Engineer: The target is an acylphosphatase from Roseibacillus: MIARQTIFEGRVQGVGFRYSCKELAKGYDLTGSVENLPDGTVRLILQGEAHEIDEYLQDLSEESALAHHIKGSLTTPVEVDENRIGFLILK

The starting design is an antibody Fv, numbered sequentially along each chain: VH: QVQLQESGPGLVKPSQTLSLTCTVSGYYKLFFAEDNWIRQHPGKGLEWIGYIPNGRNTNYNPSLKSRVTISRDTSKNQFSLKLSSVTAADTAVYYCARLHNDVAYWGQGTLVTVSS VL: DVVMTQSPLSLPVTLGQPASISCRSSQSLVLSSGVNLLEWFQQRPGQSPRLLIYGASYRASGVPDRFSGSGSGTDFTLKISRVEAEDVGVYYCYQRRLSPPTFGQGTKLEIK

In silico complex, binder last:
């Protein structure tokens, strides 16, 4: 059980990006959240087994409708939230 | 283990097109990895030329954009650099690099000299 | 272009002593999330560059813990707690927040 934050840059707000992230999450044993940030970036939090997180992110990077909107990303470790349930779209 | 290797002519005449290929061997799943060309002029620092992400939107250094093309041949696991209308100022060691969060893979570099 | 200014450009250090390299960006590299799109690379003599630090403060895989990065926004520091002979080389900061990505001019670390 680990947690990772990915920050996405690009044309990632107003394009259905957060909805697509939630739909993709249904295929994985992960909890987390996705959130638009004030500078136009998107924060994605994924919590679960490392291989599930890696597979999720690999699939997201290969999704052509989403991938061409992303100009950059940074994935960093964050603390596990033991109370996290499901996958939520925030804000 | 991923390895990158540059190949191409080491000598190019002025006004011609510099053409390099990076061959990627080995396999490692890297989400959002970026395949880059970066050069280093003699005795100087590093200059980013451009990249081709795992999608289709190449991005180039504006100072070189009119002369540069980066492309990918996925069937050969290769990506390429073409730089047109070269001058002596384009003499440098050229690196290919696959960059990702906590890992980076660089080729060993190839010197390209632009000279008559 | 974002100008990345390193200091010092030449850094002679006695073996076993600490070393510190400064990198200043002409524009902010921090996002609303608090992350910084700033990396440090090491280039040993005759070798290709090697990633040391990503996101300003996270060590890359396989990098010894004597290397650390700090800073946010426009001012960043790479520290080596105890310099070893294998640390000789040129160190570059690199930003990828603003296009085009740019490198600092490099800091040459030498054993004196």
């Amino acid at each position: 059980m680990i947690a990772r934050q990915t920050i996405f840059e690009g044309r990632v707000q107003g394009v259905g990006f957060r909805y697509s992230c939630k739909e993709l999450a249904k295929g994985y044993d992960l909890t987390g959240s996705v959130e638009n940030l004030p500078d136009g970036t998107v924060r994605l939090i994924l919590q679960g087994e490392a291989h599930e997180i890696d597979e999720y992110l690999q699939d997201l990077s290969e999704e052509s409708a989403l991938a061409h909107h992303i100009k950059g990303s940074l994935t960093t470790p964050v603390e596990v939230d033991e109370n996290r349930i499901g996958f939520l779209i925030l804000k | 283990q991923v390895q990158l290797q540059e190949s191409g002519p080491g000598l190019v005449k002025p006004s011609q097109t510099l053409s390099l290929t990076c061959t990627v061997s080995g396999y490692y799943k890297l989400f959002f990895a970026e395949d880059n060309w970066i050069r280093q002029h003699p005795g100087k620092g590093l200059e980013w030329i451009g990249y081709i992400p795992n999608g289709r939107n190449t991005n180039y250094n504006p100072s070189l954009k009119s002369r540069v093309t980066i492309s990918r041949d996925t069937s050969k696991n290769q990506f390429s650099l073409k730089l047109s209308s070269v001058t002596a100022a384009d003499t440098a060691v050229y690196y290919c690099a696959r960059l990702h969060n906590d890992v980076a893979y660089w080729g060993q570099g190839t010197l390209v000299t632009v000279s008559s | 272009d974002v100008v990345m200014t390193q200091s010092p450009l030449s850094l002679p250090v006695t073996l076993g002593q600490p070393a510190s390299i400064s990198c200043r960006s002409s524009q902010s590299l921090v996002l609303s999330s608090g992350v910084n799109l700033l990396e440090w690379f090491q280039q040993r003599p005759g070798q290709s560059p090697r990633l040391l630090i990503y996101g300003a403060s996270y060590r890359a895989s396989g990098v010894p813990d004597r290397f650390s990065g700090s800073g946010s926004g426009t001012d960043f520091t790479l520290k080596i707690s105890r310099v070893e002979a294998e640390d000789v080389g040129v160190y570059y900061c690199y930003q990828r927040r603003l296009s085009p990505p740019t490198f600092g001019q490099g800091t040459k670390l030498e054993i004196k």

How does it sit?

Analyst: Heavy-chain CDR-H1 lies against a target helix, with F31 on D54 and L57, and F32 among F8, L60, S61 and I70. Heavy-chain Y51 and N101 and light-chain R96 hydrogen-bond to the backbone of the target strand running from K71 to P77. Light-chain CDR-L1 covers the target's I7, E9, D39 and L74. All structures and outcomes here are computed, and only experiments could confirm them.

Engineer: What about heavy-chain N101->L + light-chain R96->F? The old residues bond to the target backbone at T75 and S73, respectively.

Analyst: The design scores far below the start, and the model cannot place it reliably. Neither new side chain can hydrogen-bond to the strand, which may be why, though their effects are not separated.

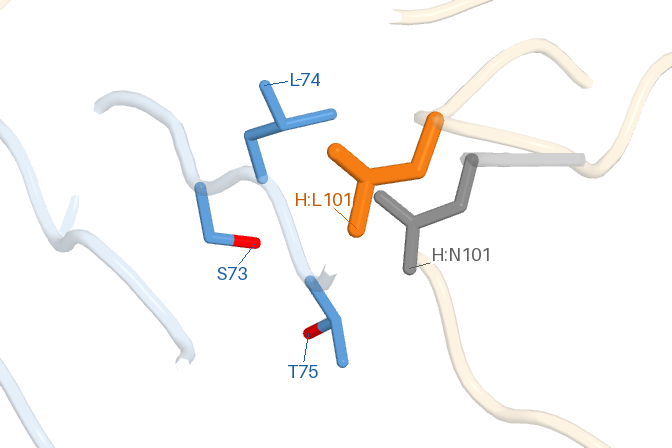
Heavy-chain N101->L, overlaid on the earlier pose near S73, L74 and T75, with the old side chain gray, the new one orange and target residues blue. Dashes in these pictures mark polar contacts in a single prediction; the discussion ignores those that don't recur across predictions.

Engineer: And heavy-chain F32->D + light-chain L37->F? F32 fills the patch around the target's F8, and L37 touches its L74.

Analyst: The modelled interface deteriorates sharply. Heavy-chain D32 bonds to the target's S73, and light-chain F37 reaches E9, S73 and L74. Those additions probably cannot repay stripping a ring from a largely hydrophobic patch, although either substitution could contribute.

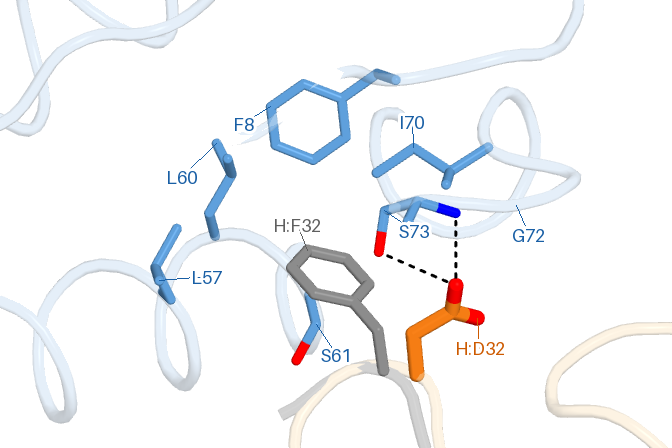
Heavy-chain F32->D with the target's F8, L60, S61, I70 and S73.

Engineer: Heavy-chain N54 only grazes the target's S61 and E62. What does N54->Q do?

Analyst: It scores level with the start and is not kept. The longer amide reaches S61 with a hydrogen bond, which apparently adds little here.

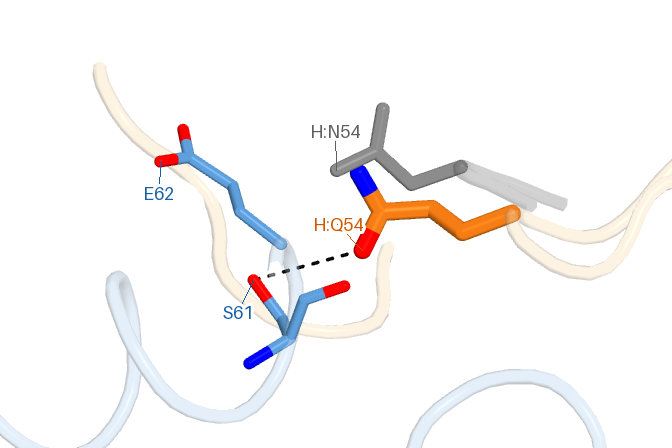
Heavy-chain N54->Q beside the target's S61 and E62.

Engineer: Take light-chain Y58->F + R97->Y. Y58 rests on the target's T76 and P77, while R97 skims E9.

Analyst: This design is less likely to bind, by the model. F58 keeps both contacts and Y97 meets E9, but light-chain L31 loses E9 and heavy-chain Y51 loses its bond. Removing a hydroxyl, or a positive charge near E9, could be the cost.

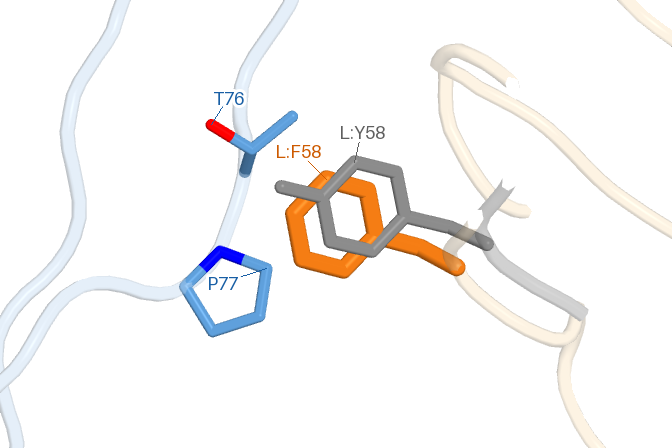
Light-chain Y58->F against the target's T76 and P77.

Engineer: How about heavy-chain Y51->E + light-chain L37->Y, at the contacts with the target's K71 backbone and L74?

Analyst: A much weaker binder is expected. Heavy-chain E51 makes no lasting contact, while light-chain Y37 touches E9 and L74. As with F37, light-chain S32 loses its bond to the D39 backbone, so a ring at 37 may disturb that loop.

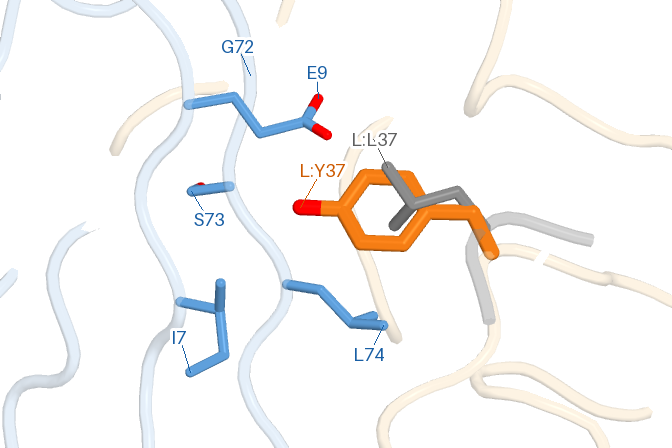
Light-chain L37->Y near the target's I7, E9, S73 and L74.

Engineer: What happens with light-chain Y58->L alone, where the ring lies on the target's T76 and P77?

Analyst: It falls far below the start, with no trustworthy placement. Leucine is hydrophobic but lacks a flat face, which suggests that this spot favors a ring against the proline.

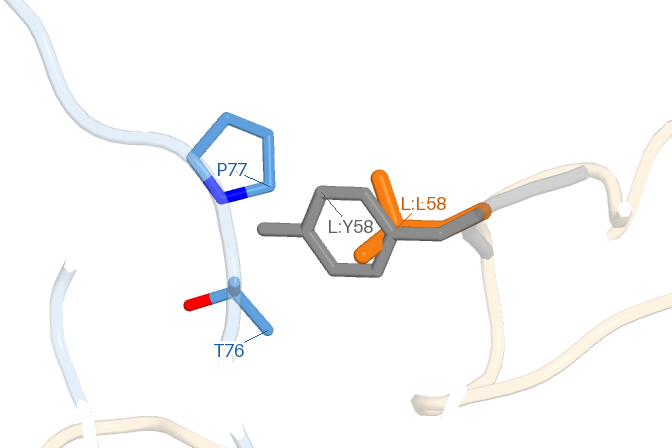
Light-chain Y58->L beside the target's T76 and P77.

Engineer: Light-chain S32 makes several hydrogen bonds to the target's D39. What of S32->A?

Analyst: The modelled interface improves, making this the best design so far. A32 still nestles against D39 and bonds through its own backbone, while the hydroxyl's bonds and the heavy-chain Y51 bond disappear. The contacts do not explain the gain, though burying a hydroxyl can cost as much as its bonds return.

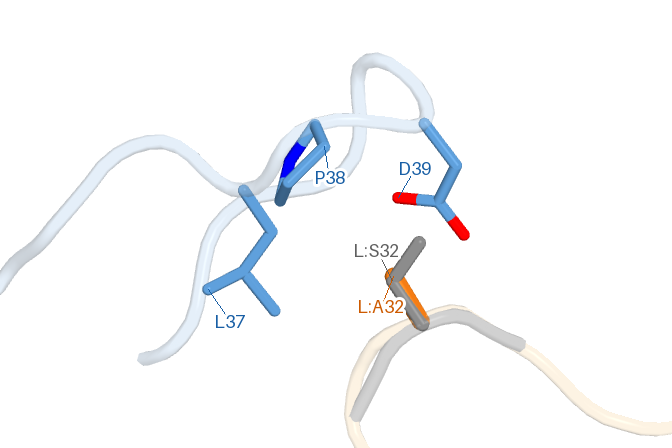
Light-chain S32->A at the target's L37, P38 and D39.

Engineer: With A32 carried forward, what about light-chain L31->K + Y58->D? These positions touch the target's E9 and its T76 and P77, respectively.

Analyst: It scores far below the best design so far, and its position is uncertain. Lysine might seem to suit E9, but any benefit could be masked by losing the ring at 58 again.

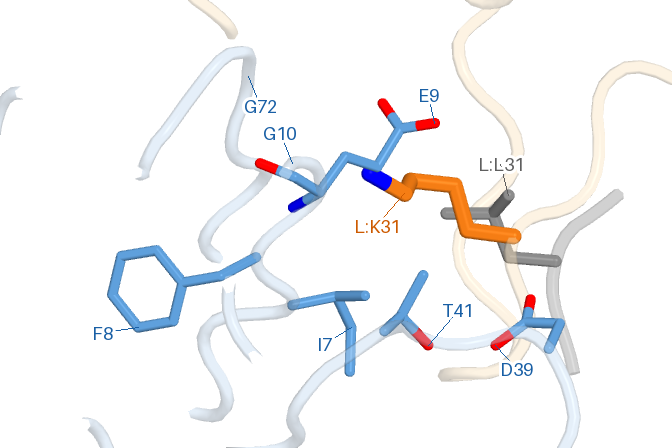
Light-chain L31->K, overlaid on the earlier pose near the target's I7, E9 and D39.

Engineer: And heavy-chain F32->Y, in the target's F8, L60, S61 and I70 patch?

Analyst: By the model, binding becomes much less likely. Y32 loses F8 and L60 and only brushes S61, I70 and S73. The site seems too snug and nonpolar for even one added hydroxyl.

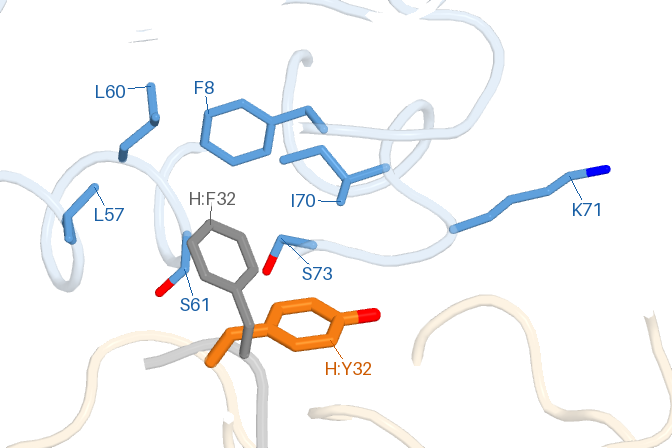
Heavy-chain F32->Y among the target's F8, L60, S61, I70 and S73.

Engineer: Consider light-chain L31->M + Y54->M. L31 touches the target's E9, and framework Y54 lightly borders L74 through P77.

Analyst: The design scores far lower, and the model settles on no dependable arrangement. Flexible methionines may support the interface less well than a branched chain and a ring, but neither can be singled out.

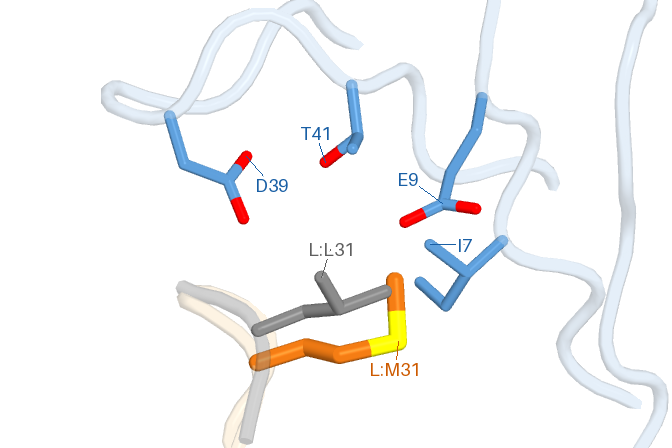
Light-chain L31->M near the target's I7, E9, D39 and T41.

Engineer: Heavy-chain P53 has no consistent target contact. What does P53->L give?

Analyst: Predicted binding is essentially unchanged, so P53 stays. L53 touches the target's K71, heavy-chain Y51 regains its bond, and heavy-chain N57 bonds to the A67 backbone. These peripheral additions appear to matter little.

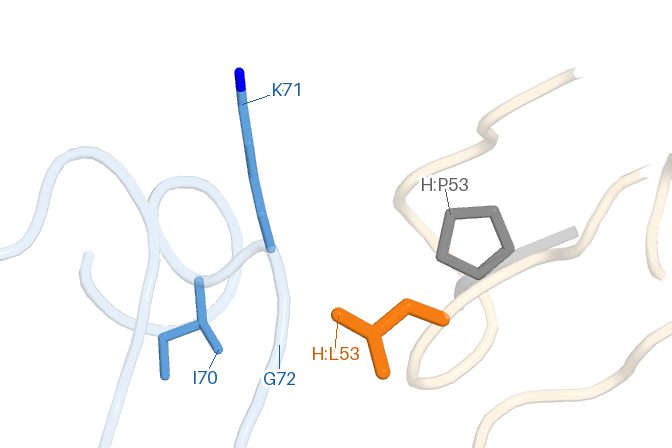
Heavy-chain P53->L beside the target's I70, K71 and G72.

Engineer: What about light-chain R96->S, at the bond to the target's S73 backbone?

Analyst: This is expected to be a far weaker binder, and no convincing complex emerges. Serine is probably too short to reach the strand. Together with the earlier F96 design, this points to a need for a long hydrogen-bond donor.

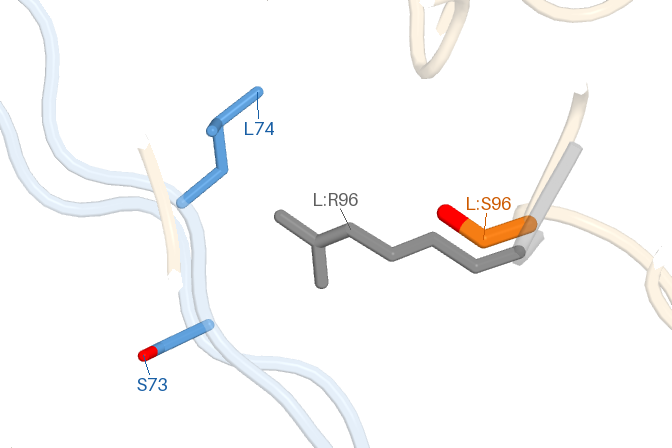
Light-chain R96->S near the target's S73 and L74.

Engineer: And heavy-chain V103->K, where valine stays clear of the target?

Analyst: The design scores about the same and is set aside. Lysine finds no partner either, which probably explains it.

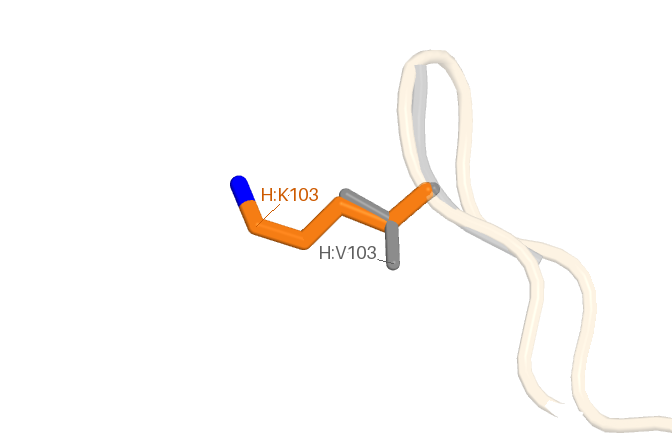
Heavy-chain V103->K, with no target residue close enough to draw.

Engineer: Take heavy-chain E34->T + N54->Q. E34 just reaches the target's K71, and N54 has no stable contact in this design.

Analyst: A stronger binder is expected, and it becomes the best design so far. Q54 bonds to the target's S61, while T34 makes no regular contact. Q54 alone was neutral before A32 arrived and T34 never appears alone, so the gain belongs to the pair.

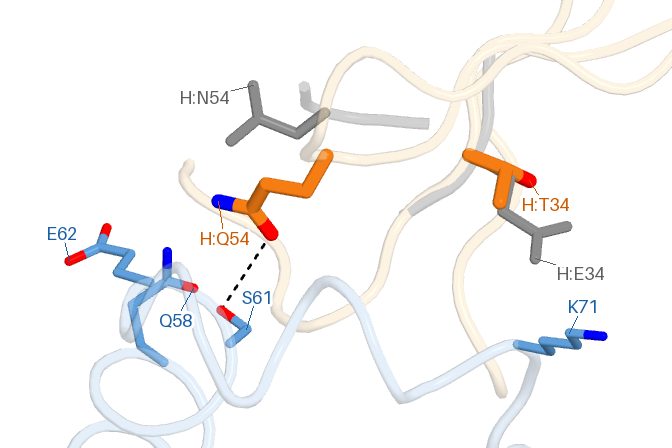
Heavy-chain E34->T + N54->Q with the target's Q58, S61, E62 and K71.

Engineer: Keeping both, what about heavy-chain N59->D? N59 does not engage the target.

Analyst: The modelled interface holds steady, and N59 stays. D59 also remains out of contact, so its charge likely has little to act on.

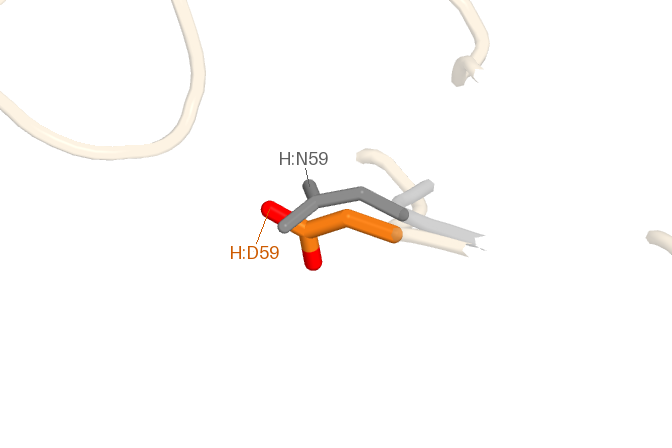
Heavy-chain N59->D, with no target residue near enough to show.

Engineer: And heavy-chain F32->L + N101->Y? F32 occupies the target's F8 patch, and N101 bonds to its T75 backbone.

Analyst: It scores far below the best design so far. L32 keeps S61 and I70 but loses F8 and L60. Y101 touches L74 and bonds to T75, though no longer to its backbone. Underfilling the patch and releasing the strand could both contribute.

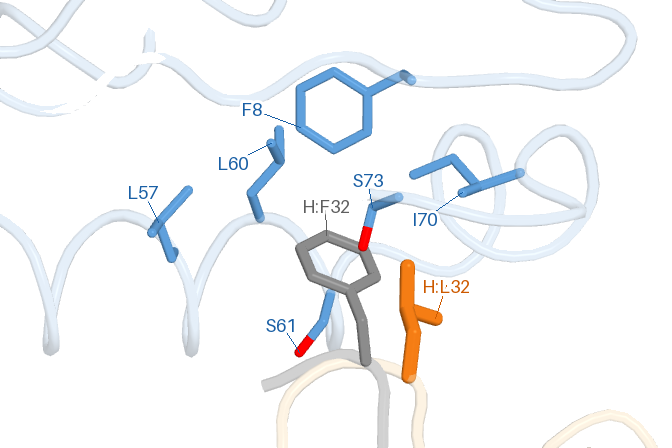
Heavy-chain F32->L among the target's F8, L60, S61 and I70.

Engineer: Which design is best overall?

Analyst: The one with light-chain S32->A and heavy-chain E34->T + N54->Q: VH: QVQLQESGPGLVKPSQTLSLTCTVSGYYKLFFATDNWIRQHPGKGLEWIGYIPQGRNTNYNPSLKSRVTISRDTSKNQFSLKLSSVTAADTAVYYCARLHNDVAYWGQGTLVTVSS VL: DVVMTQSPLSLPVTLGQPASISCRSSQSLVLASGVNLLEWFQQRPGQSPRLLIYGASYRASGVPDRFSGSGSGTDFTLKISRVEAEDVGVYYCYQRRLSPPTFGQGTKLEIK

It scores above the start, and its confidently predicted interface includes a salt bridge from heavy-chain K29 to the target's E62.

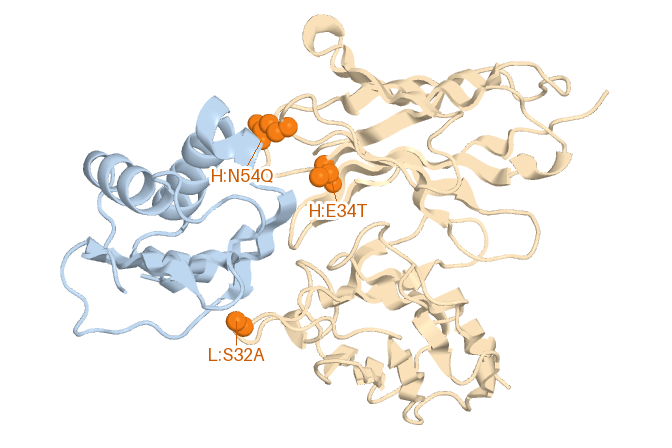
The final complex, with the target pale blue, the binder pale orange and the substituted side chains as orange spheres.

Engineer: So what does this target want from a binder?

Analyst: The predictions favor phenylalanine at heavy-chain 32 for the F8 and L60 patch, tyrosine at light-chain 58 over T76 and P77, and arginine at light-chain 96 for the S73 backbone. They also favor alanine at light-chain 32 beside D39, and heavy-chain T34 with Q54. Paired substitutions give weaker support for keeping heavy-chain N101 and light-chain L31 and L37. Avoid resizing or adding polarity to heavy-chain F32, removing the ring at light-chain 58, or shortening light-chain R96, even when other contacts appear in exchange.